The nanobody covers a surface of the rRNA maturation RNase YbeY, from Candidatus Shapirobacteria, where a helix lies beside β-strands and loops, exposing aromatic rings among charged side chains.

The target, possibly one domain of the protein: MFSINVNFVDSRTMRRFNKKYRNLDKPTTVLTFYYGEDQVVKDTCLGEVFICLAQAKKQNLTVTKLIIHGFSNLLSQIPAAKLKST

The starting nanobody: DVQLVESGGGSVQAGGSLRLSCAASGRGLGIFRVAWFRQAPGKEREFVVAILVEISSTSYADSVKGRFTISVDNAKDTVYLQMNSLKPEDTAVYYCAADVPDRSTGRLYTYWGLGTQVTVSS

The predicted pose of the binder on its target:
């Protein structure tokens, strides 16, 4: 069994995350972070989904749709790929 | 590259305390999450605790809640794990792991320490 953490953040925090981790200085509705296959053990978290409710409201997106989108994104990264940056 | 060095392991009697350190060096920037895992002989590696550094959000395995505390010293790029009320079942090699985003893709790459032994005698 696996889990996903869902985190709700305000626009300021989302902008800071997007700038720091995606190099885009603006808020967004959702960000996802996959922890990689060598951390995926029994009963551990696959990744984090960050949702900004203020941005979702501005774009007429429901929280449910964003959660499903984040979950699908993380599932698509499970074991078929290895990311090597060296 | 990020290098992680754990320290603070050792032997202690049940009910005692130890404090583990995980010092990060090399890059020094952009760590998203630091986590501790442990592995006892003949068992699978298990999750212990993690902290999302930027927002100080922590999560603990049920087996350690109330006994273990994770904290961060950003000035020293060091994460601490305070382990209180230790039990023989806490005996394991403890590994720290740091998740660092690839700035071009935003995907996380995980760096692992070599581990530090914790032994709890009954």
């Amino acid at each position: 069994m696996f889990s996903i953490n869902v985190n709700f953040v305000d626009s300021r925090t989302m902008r800071r995350f997007n700038k720091k981790y995606r190099n885009l200085d603006k808020p967004t509705t959702v960000l996802t972070f996959y922890y990689g296959e060598d951390q995926v053990v029994k009963d551990t978290c696959l990744g984090e989904v960050f949702i900004c409710l203020a941005q979702a409201k501005k774009q007429n997106l429901t929280v449910t749709k964003l959660i499903i989108h984040g979950f699908s994104n993380l599932l698509s990264q499970i074991p078929a790929a290895k990311l090597k940056s060296t | 590259d990020v290098q992680l060095v754990e320290s603070g392991g050792g032997s202690v009697q049940a009910g005692g305390s130890l404090r583990l350190s995980c010092a990060a060096s090399g890059r020094g920037l952009g760590i998203f999450r630091v986590a501790w895992f442990r592995q006892a002989p003949g068992k699978e590696r298990e999750f212990v605790v993690a902290i999302l550094v930027e927002i100080s959000s922590t999560s603990y395995a049920d087996s350690v809640k109330g006994r273990f505390t994770i904290s961060v010293d950003n000035a020293k790029d060091t994460v601490y794990l305070q382990m209180n009320s230790l039990k023989p079942e806490d005996t394991a090699v403890y590994y720290c792991a740091a998740d660092v985003p690839d700035r071009s893709t935003g995907r996380l790459y995980t760096y692992w320490g070599l581990g530090t032994q914790v032994t709890v005698s009954s």

Numbering is sequential along each chain, without an antibody scheme. The structures are models, and every effect on binding comes from a computed interface score rather than an experiment. Each mutant is made from and compared with the best design so far, the reference.

## Mutant 1

With R33->W and R107->K, the modelled interaction gets much weaker. In the reference, binder R33 lies against target Y35 and hydrogen-bonds to target Q39, while binder R107 hydrogen-bonds to target Q77. The mutant has no reliable placement, so neither change can be singled out.

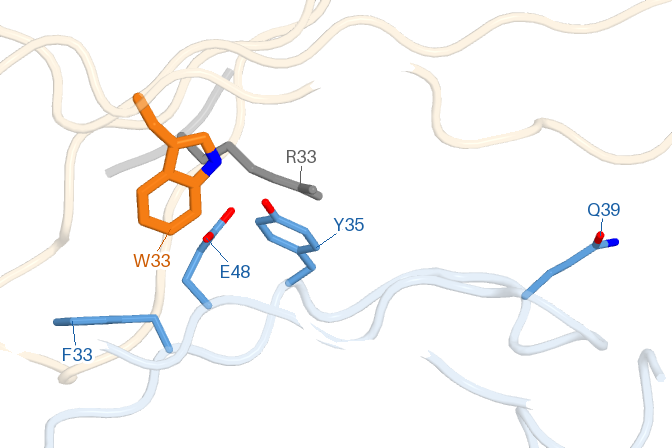
R33->W near target F33, Y35, Q39 and E48, with the old side chain gray, the new one orange and target residues blue. These views use one predicted model apiece and draw its polar contacts as dashes; only those that persist from model to model count as bonds in the text.

## Mutant 2

F32->W, I55->N and D99->T are predicted to destabilize the complex severely. Binder F32 sits among target Y21, F33, Y35, E48 and F50, binder I55 touches target F17, and binder D99 meets target Y35 and Q39. The new pose is uncertain, but tryptophan may crowd the aromatic cluster, and asparagine removes a greasy contact.

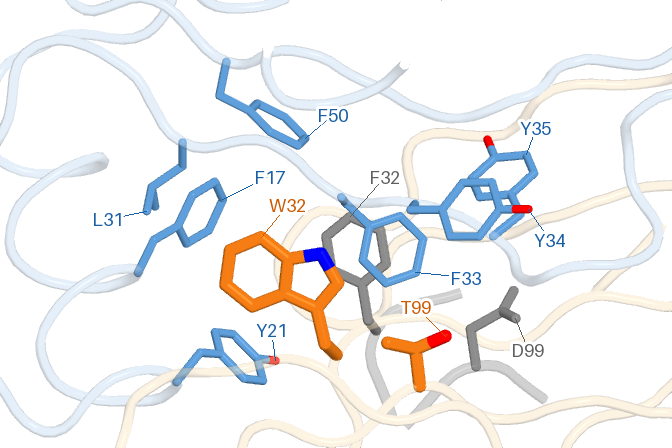
F32->W and D99->T with target F17, Y21, F33, Y35 and F50.

## Mutant 3

G30->E, R33->Y and Y109->F leave predicted binding greatly reduced, and no dependable pose emerges. Binder G30 only grazes target K20 and Y21, and binder Y109 has no lasting contact. Both aromatic replacements of binder R33 have now fared badly, though always alongside other changes.

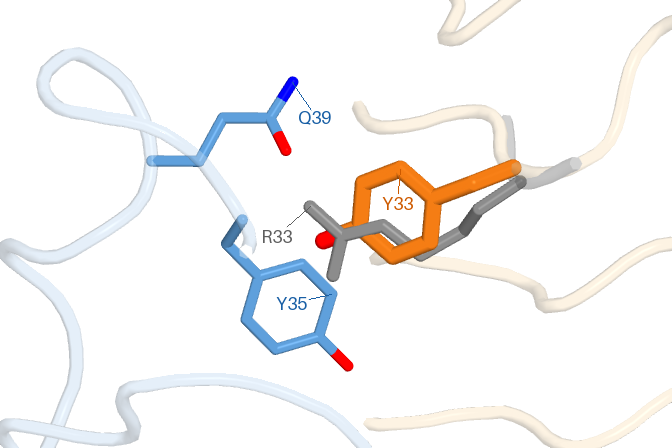
R33->Y beside target Y35 and Q39.

## Mutant 4

R33->K with D99->F is predicted to improve binding. Both old side chains hydrogen-bonded to target Q39. Now binder K33 hydrogen-bonds to target Y35 and forms a salt bridge with target E48, while binder F99 rests against that tyrosine, plausibly suiting its ring better than a carboxylate.

The nanobody shifts, giving up framework contacts with target D38 and Q39 as CDR3 residues G106 and R107 engage target Y34. Both mutations are carried forward.

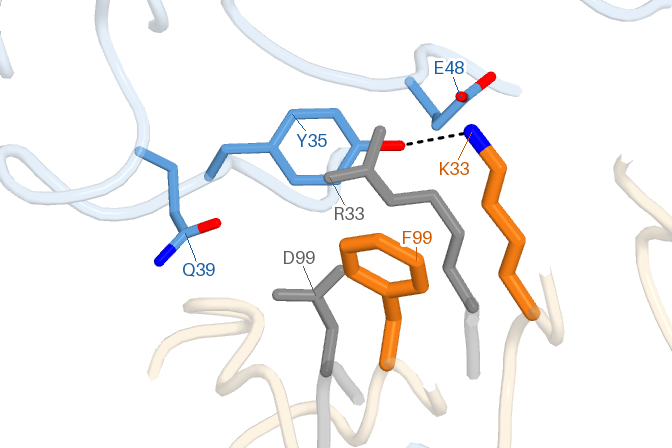
R33->K and D99->F with target Y35, Q39 and E48.

## Mutant 5

The combination I55->Y and L108->Y is far inferior by the score. Binder I55 touches target F17, and binder L108 lies along target F33, Y34 and Y35, pairing backbones with Y34. Larger rings may fit poorly, but the model cannot place this mutant with confidence.

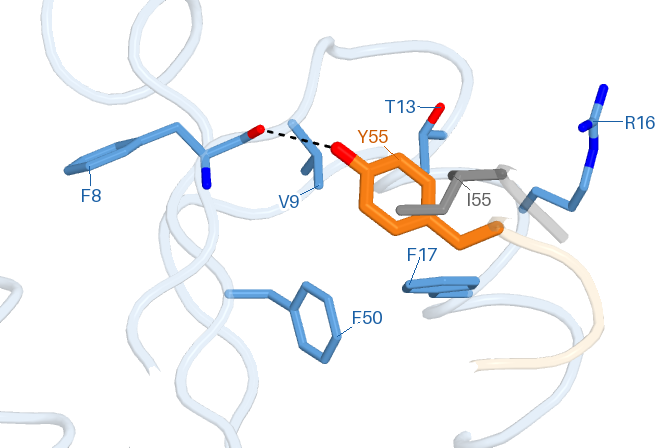
I55->Y near target V9, T13, R16, F17 and F50.

## Mutant 6

S57->R and S104->R are predicted to stabilize the complex. Neither serine touched the target consistently. Binder R57 reaches the strands, hydrogen-bonding to target N7 and taking over the salt bridge to target E48 from binder K33, which settles against target Y35. Binder R104 finds no steady partner, so R57 is the likelier contributor, though it is not tested alone. This becomes the reference.

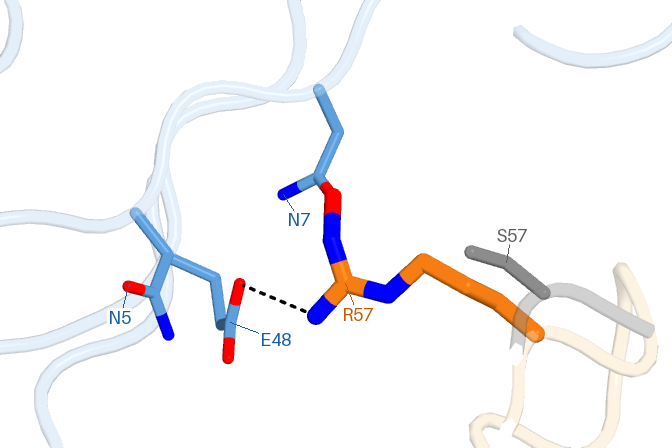
S57->R with target N5, N7 and E48.

## Mutant 7

E54->L together with P101->D makes the modelled interaction much weaker. Binder E54 had salt bridges to target R16 and K20, and binder P101 sat against target Y21 and F33. One change removes charge pairing and the other brings a charge toward aromatic rings; without a credible pose, their effects cannot be separated.

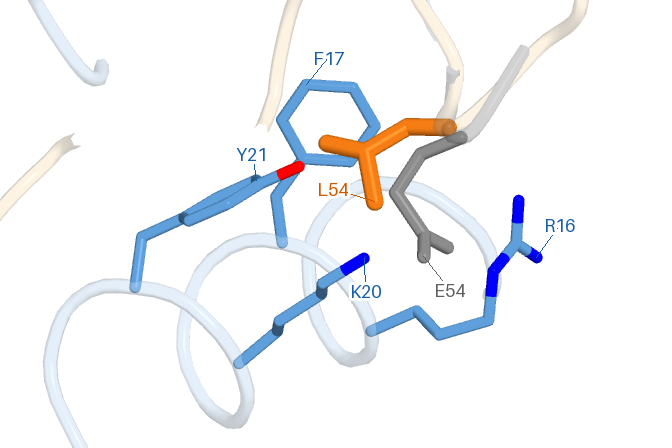
E54->L, laid onto the reference pose, with target R16, F17, K20 and Y21.

## Mutant 8

G30->N, I31->N and T110->L are predicted to impair binding heavily. Binder G30 and T110 only skim the target, and binder I31 hydrogen-bonds to target Y21 through its backbone. The mutant's placement is unresolved, and these light contacts do not explain so large a loss.

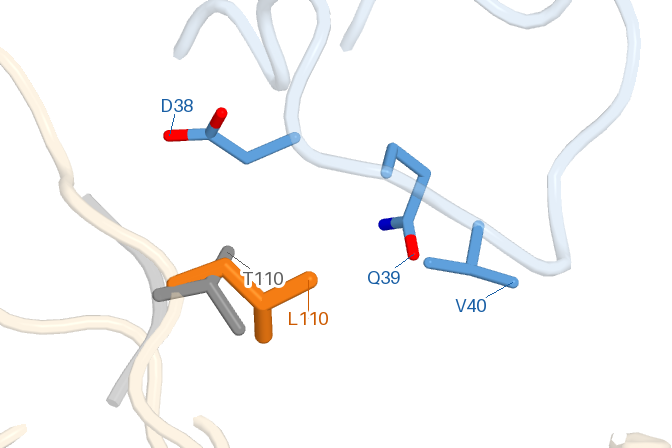
T110->L, laid onto the reference pose, with target D38, Q39 and V40.

## Mutant 9

With L29->S, E54->L and T110->L, predicted binding is improved. Binder L54 gives up the salt bridges but keeps the backbone hydrogen bond to target R16 and lies against target R16 and F17. Leucine may suit the ring and the arginine's aliphatic stem. Binder S29 and L110 make no persistent contact.

All three are kept. Since E54->L and T110->L work here, suspicion for the two preceding results shifts to their companion mutations.

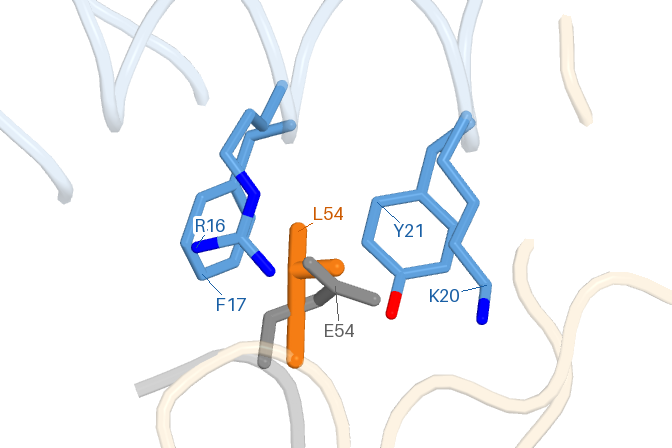
E54->L with target R16, F17, K20 and Y21.

## Mutant 10

G30->N and R103->L leave predicted binding essentially unchanged. Binder N30 brushes target K20 and Y21, while position 103 trades a backbone hydrogen bond to target R22 for nonpolar contact with target Y21. The exchange appears roughly even, and the reference stays.

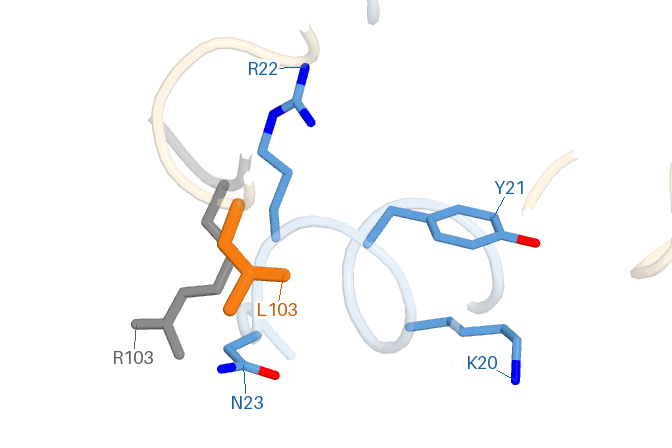
R103->L near target K20, Y21, R22 and N23.

## Mutant 11

G30->P with F32->L is inferior by the score. Binder P30 makes firmer contact with target K20 and Y21. Binder L32 still meets target F17, Y21, F33 and F50 but no longer reaches E48, and binder R57 loses target N7. Leucine may fill the aromatic cluster less well, although proline could also constrain the loop.

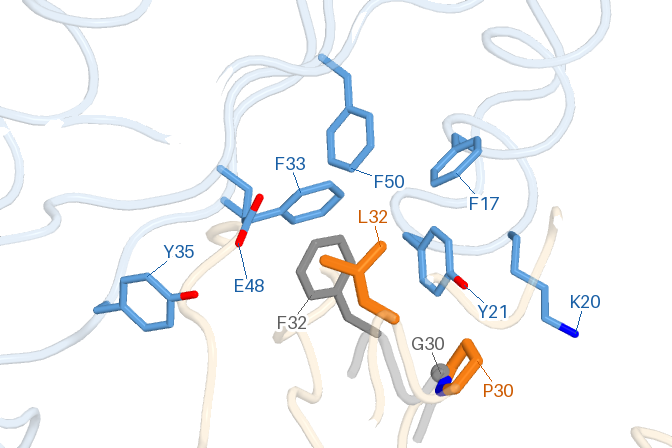
F32->L and G30->P with target F17, K20, Y21, F33, E48 and F50.

## Mutant 12

I31->V and L108->F are predicted to destabilize the complex. Binder V31 preserves the backbone bond to target Y21. Binder F108 touches target F33, Y34 and Y35 as leucine did, but loses its backbone pairing with Y34, and binder K33 loses its hydrogen bond to target Y35. Perhaps the ring pushes the loop off the strand.

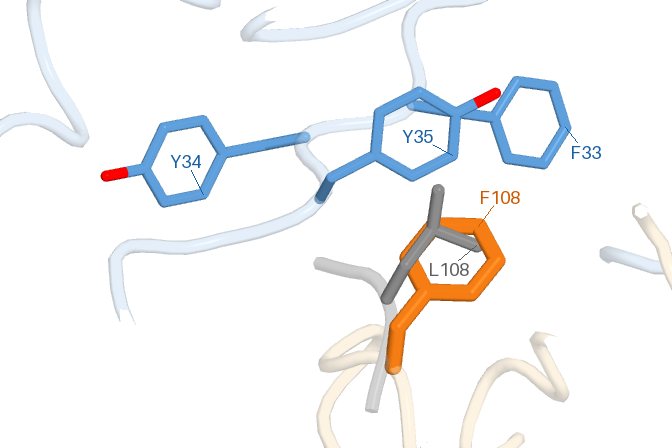
L108->F against target F33, Y34 and Y35.

## Mutant 13

R107->D and L108->P greatly reduce predicted binding. Binder R107 lay against target Y34, whereas aspartate only grazes target Q77. Binder P108 keeps the nonpolar contacts, but the backbone pairing with target Y34 disappears and the pose shifts. Proline has no amide hydrogen to donate, which may contribute.

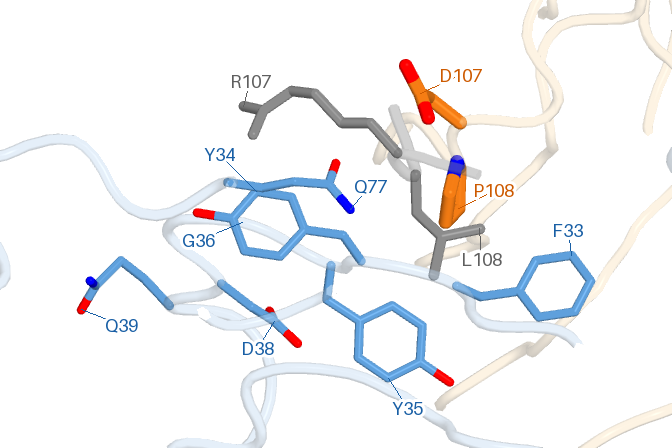
L108->P and R107->D with target F33, Y34, Y35 and Q77.

## Mutant 14

G30->S with V53->I makes no appreciable difference to predicted binding. Both binder positions skim target Y21 before and after. Binder S29 gains a backbone hydrogen bond to target K20, while binder L54 loses its bond to target R16. The reference is retained.

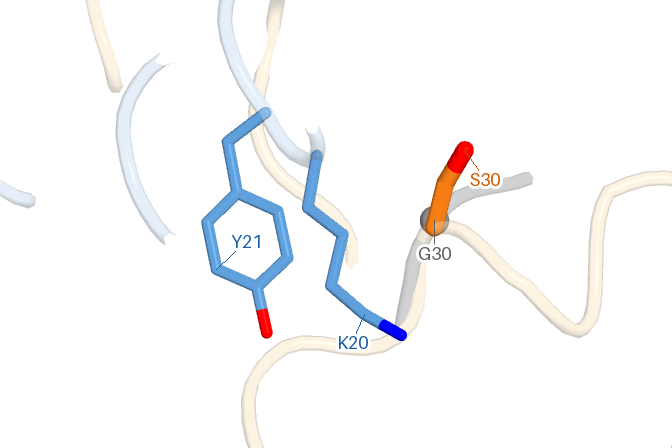
G30->S beside target K20 and Y21.

## Mutant 15

The modelled interaction gets weaker with G30->N, I31->N and P101->D. Binder N30 stays peripheral, and N31 keeps the backbone bond to target Y21. Binder D101 gains a salt bridge with target R22 but loses proline's contact with target F33, and CDR3 backbone bonds to target R22 and Q77 go. The charge pair seems poor compensation, though I31->N may share responsibility.

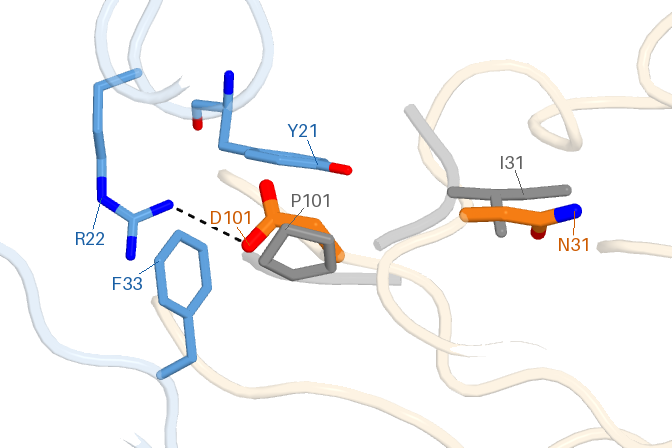
P101->D and I31->N with target Y21, R22 and F33.

## Mutant 16

F32->H and R107->Y are predicted to impair binding sharply. Binder H32 hydrogen-bonds to target Y21 and Y35 but loses contact with target F17, E48 and F50. Binder Y107 lets go of target Y34. A polar ring probably suits the cluster less than phenylalanine, but either loss could matter.

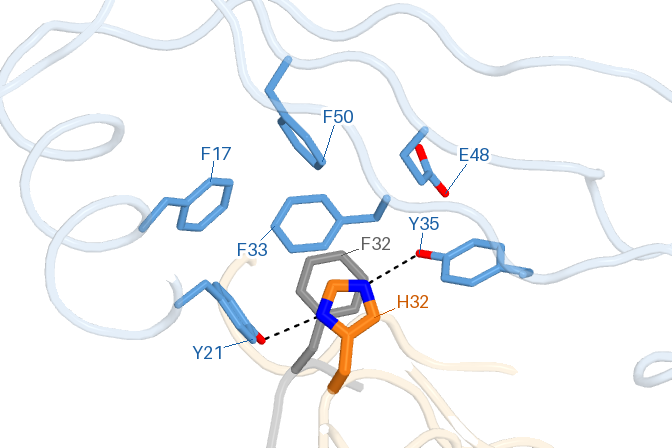
F32->H among target F17, Y21, F33, Y35, E48 and F50.

## Mutant 17

L54->V with G106->L is inferior by the score. Binder V54 leaves target R16 for F17, Y21 and F50, while binder F32 loses target F17. Binder L106 keeps its backbone pairing with target Y34 and adds contact with target R22, T32 and F33, but neighbouring backbone bonds to target R22 and Q77 disappear. The added bulk may displace the loop.

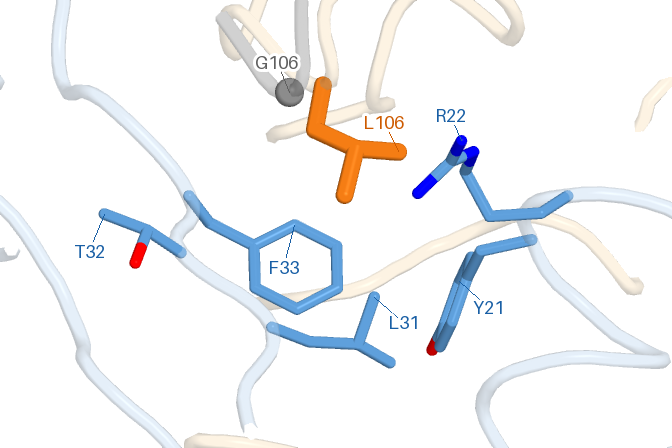
G106->L near target Y21, R22, T32 and F33.

## Mutant 18

For L54->V and I55->Y, predicted binding is reduced. Binder V54 keeps the backbone bond to target R16, but its side chain trades that residue for target K20 and Y21. Binder Y55 spreads from target F17 onto N7, V9 and F50. This broader contact does not explain the decline; losing leucine's fit against target R16 might.

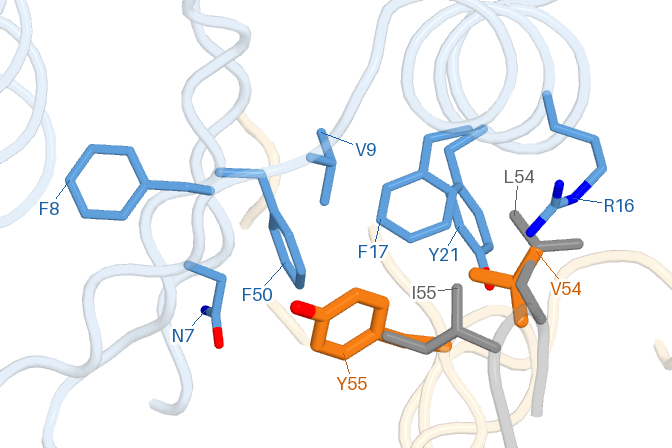
L54->V and I55->Y with target N7, V9, R16, F17, Y21 and F50.

## Mutant 19

L52->G and L54->I make the modelled interaction weaker. Glycine removes light contact with target Y35 and F50. Binder I54 leaves target R16 for F17, Y21, F33 and F50, while binder F32 and I55 both lose target F17. As with valine, β-branching may redirect position 54 at its neighbours' expense.

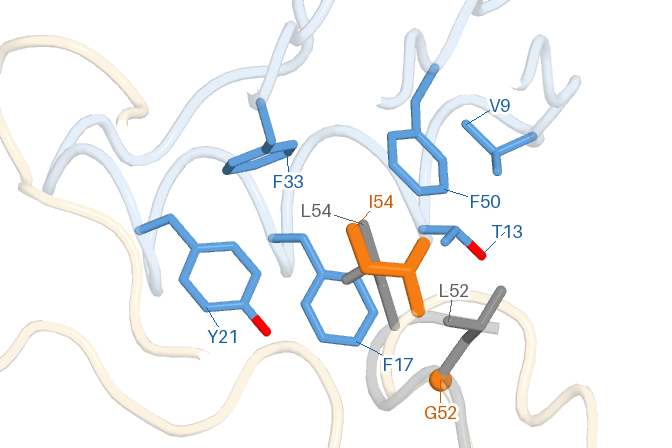
L54->I and L52->G, with the old binder laid onto the new pose, near target F17, Y21, F33 and F50.

## What the predictions favor

The best design is mutant 9, which carries L29->S, R33->K, E54->L, S57->R, D99->F, S104->R and T110->L. It is far superior to the start by the score, with a moderately confident predicted interface.

Its sequence: DVQLVESGGGSVQAGGSLRLSCAASGRGSGIFKVAWFRQAPGKEREFVVAILVLISRTSYADSVKGRFTISVDNAKDTVYLQMNSLKPEDTAVYYCAAFVPDRRTGRLYLYWGLGTQVTVSS

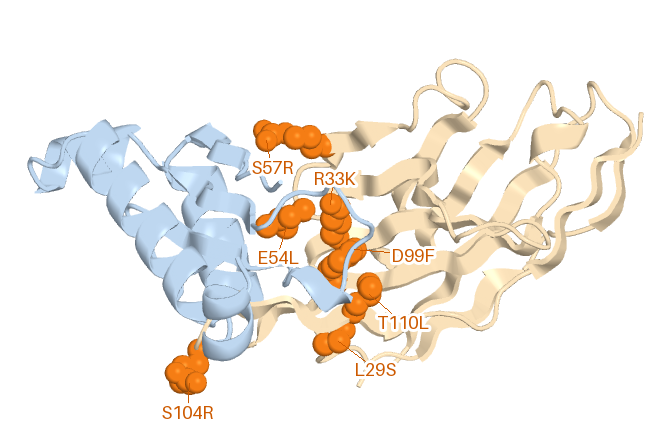
The final complex, with the target pale blue, the binder pale orange and side chains that differ from the start as orange spheres.

The predictions favor nonpolar cover for the target's aromatic surface. Binder F32 sits centrally among target F17, Y21, F33 and F50, with binder L54 against target R16 and F17, I55 beside it, and P101 on target Y21 and F33. Target Y35 takes a ring from binder F99 and a hydrogen bond from binder K33, while a long polar side chain, binder R57, reaches target N7.

In CDR3, they favor glycine at 106 and leucine at 108, both pairing backbones with target Y34, and arginine at 107 lying against that tyrosine. Binder positions 30, 53 and 103 appear to tolerate some change.

Because the mutations come in combinations, what to avoid is an inference: replacing binder F32, aromatics at 33, β-branched residues at 54, tyrosine at 55, aspartate at 101, and rings or proline at 108. New contacts tend not to be favored when they cost the existing aromatic packing or backbone hydrogen bonds.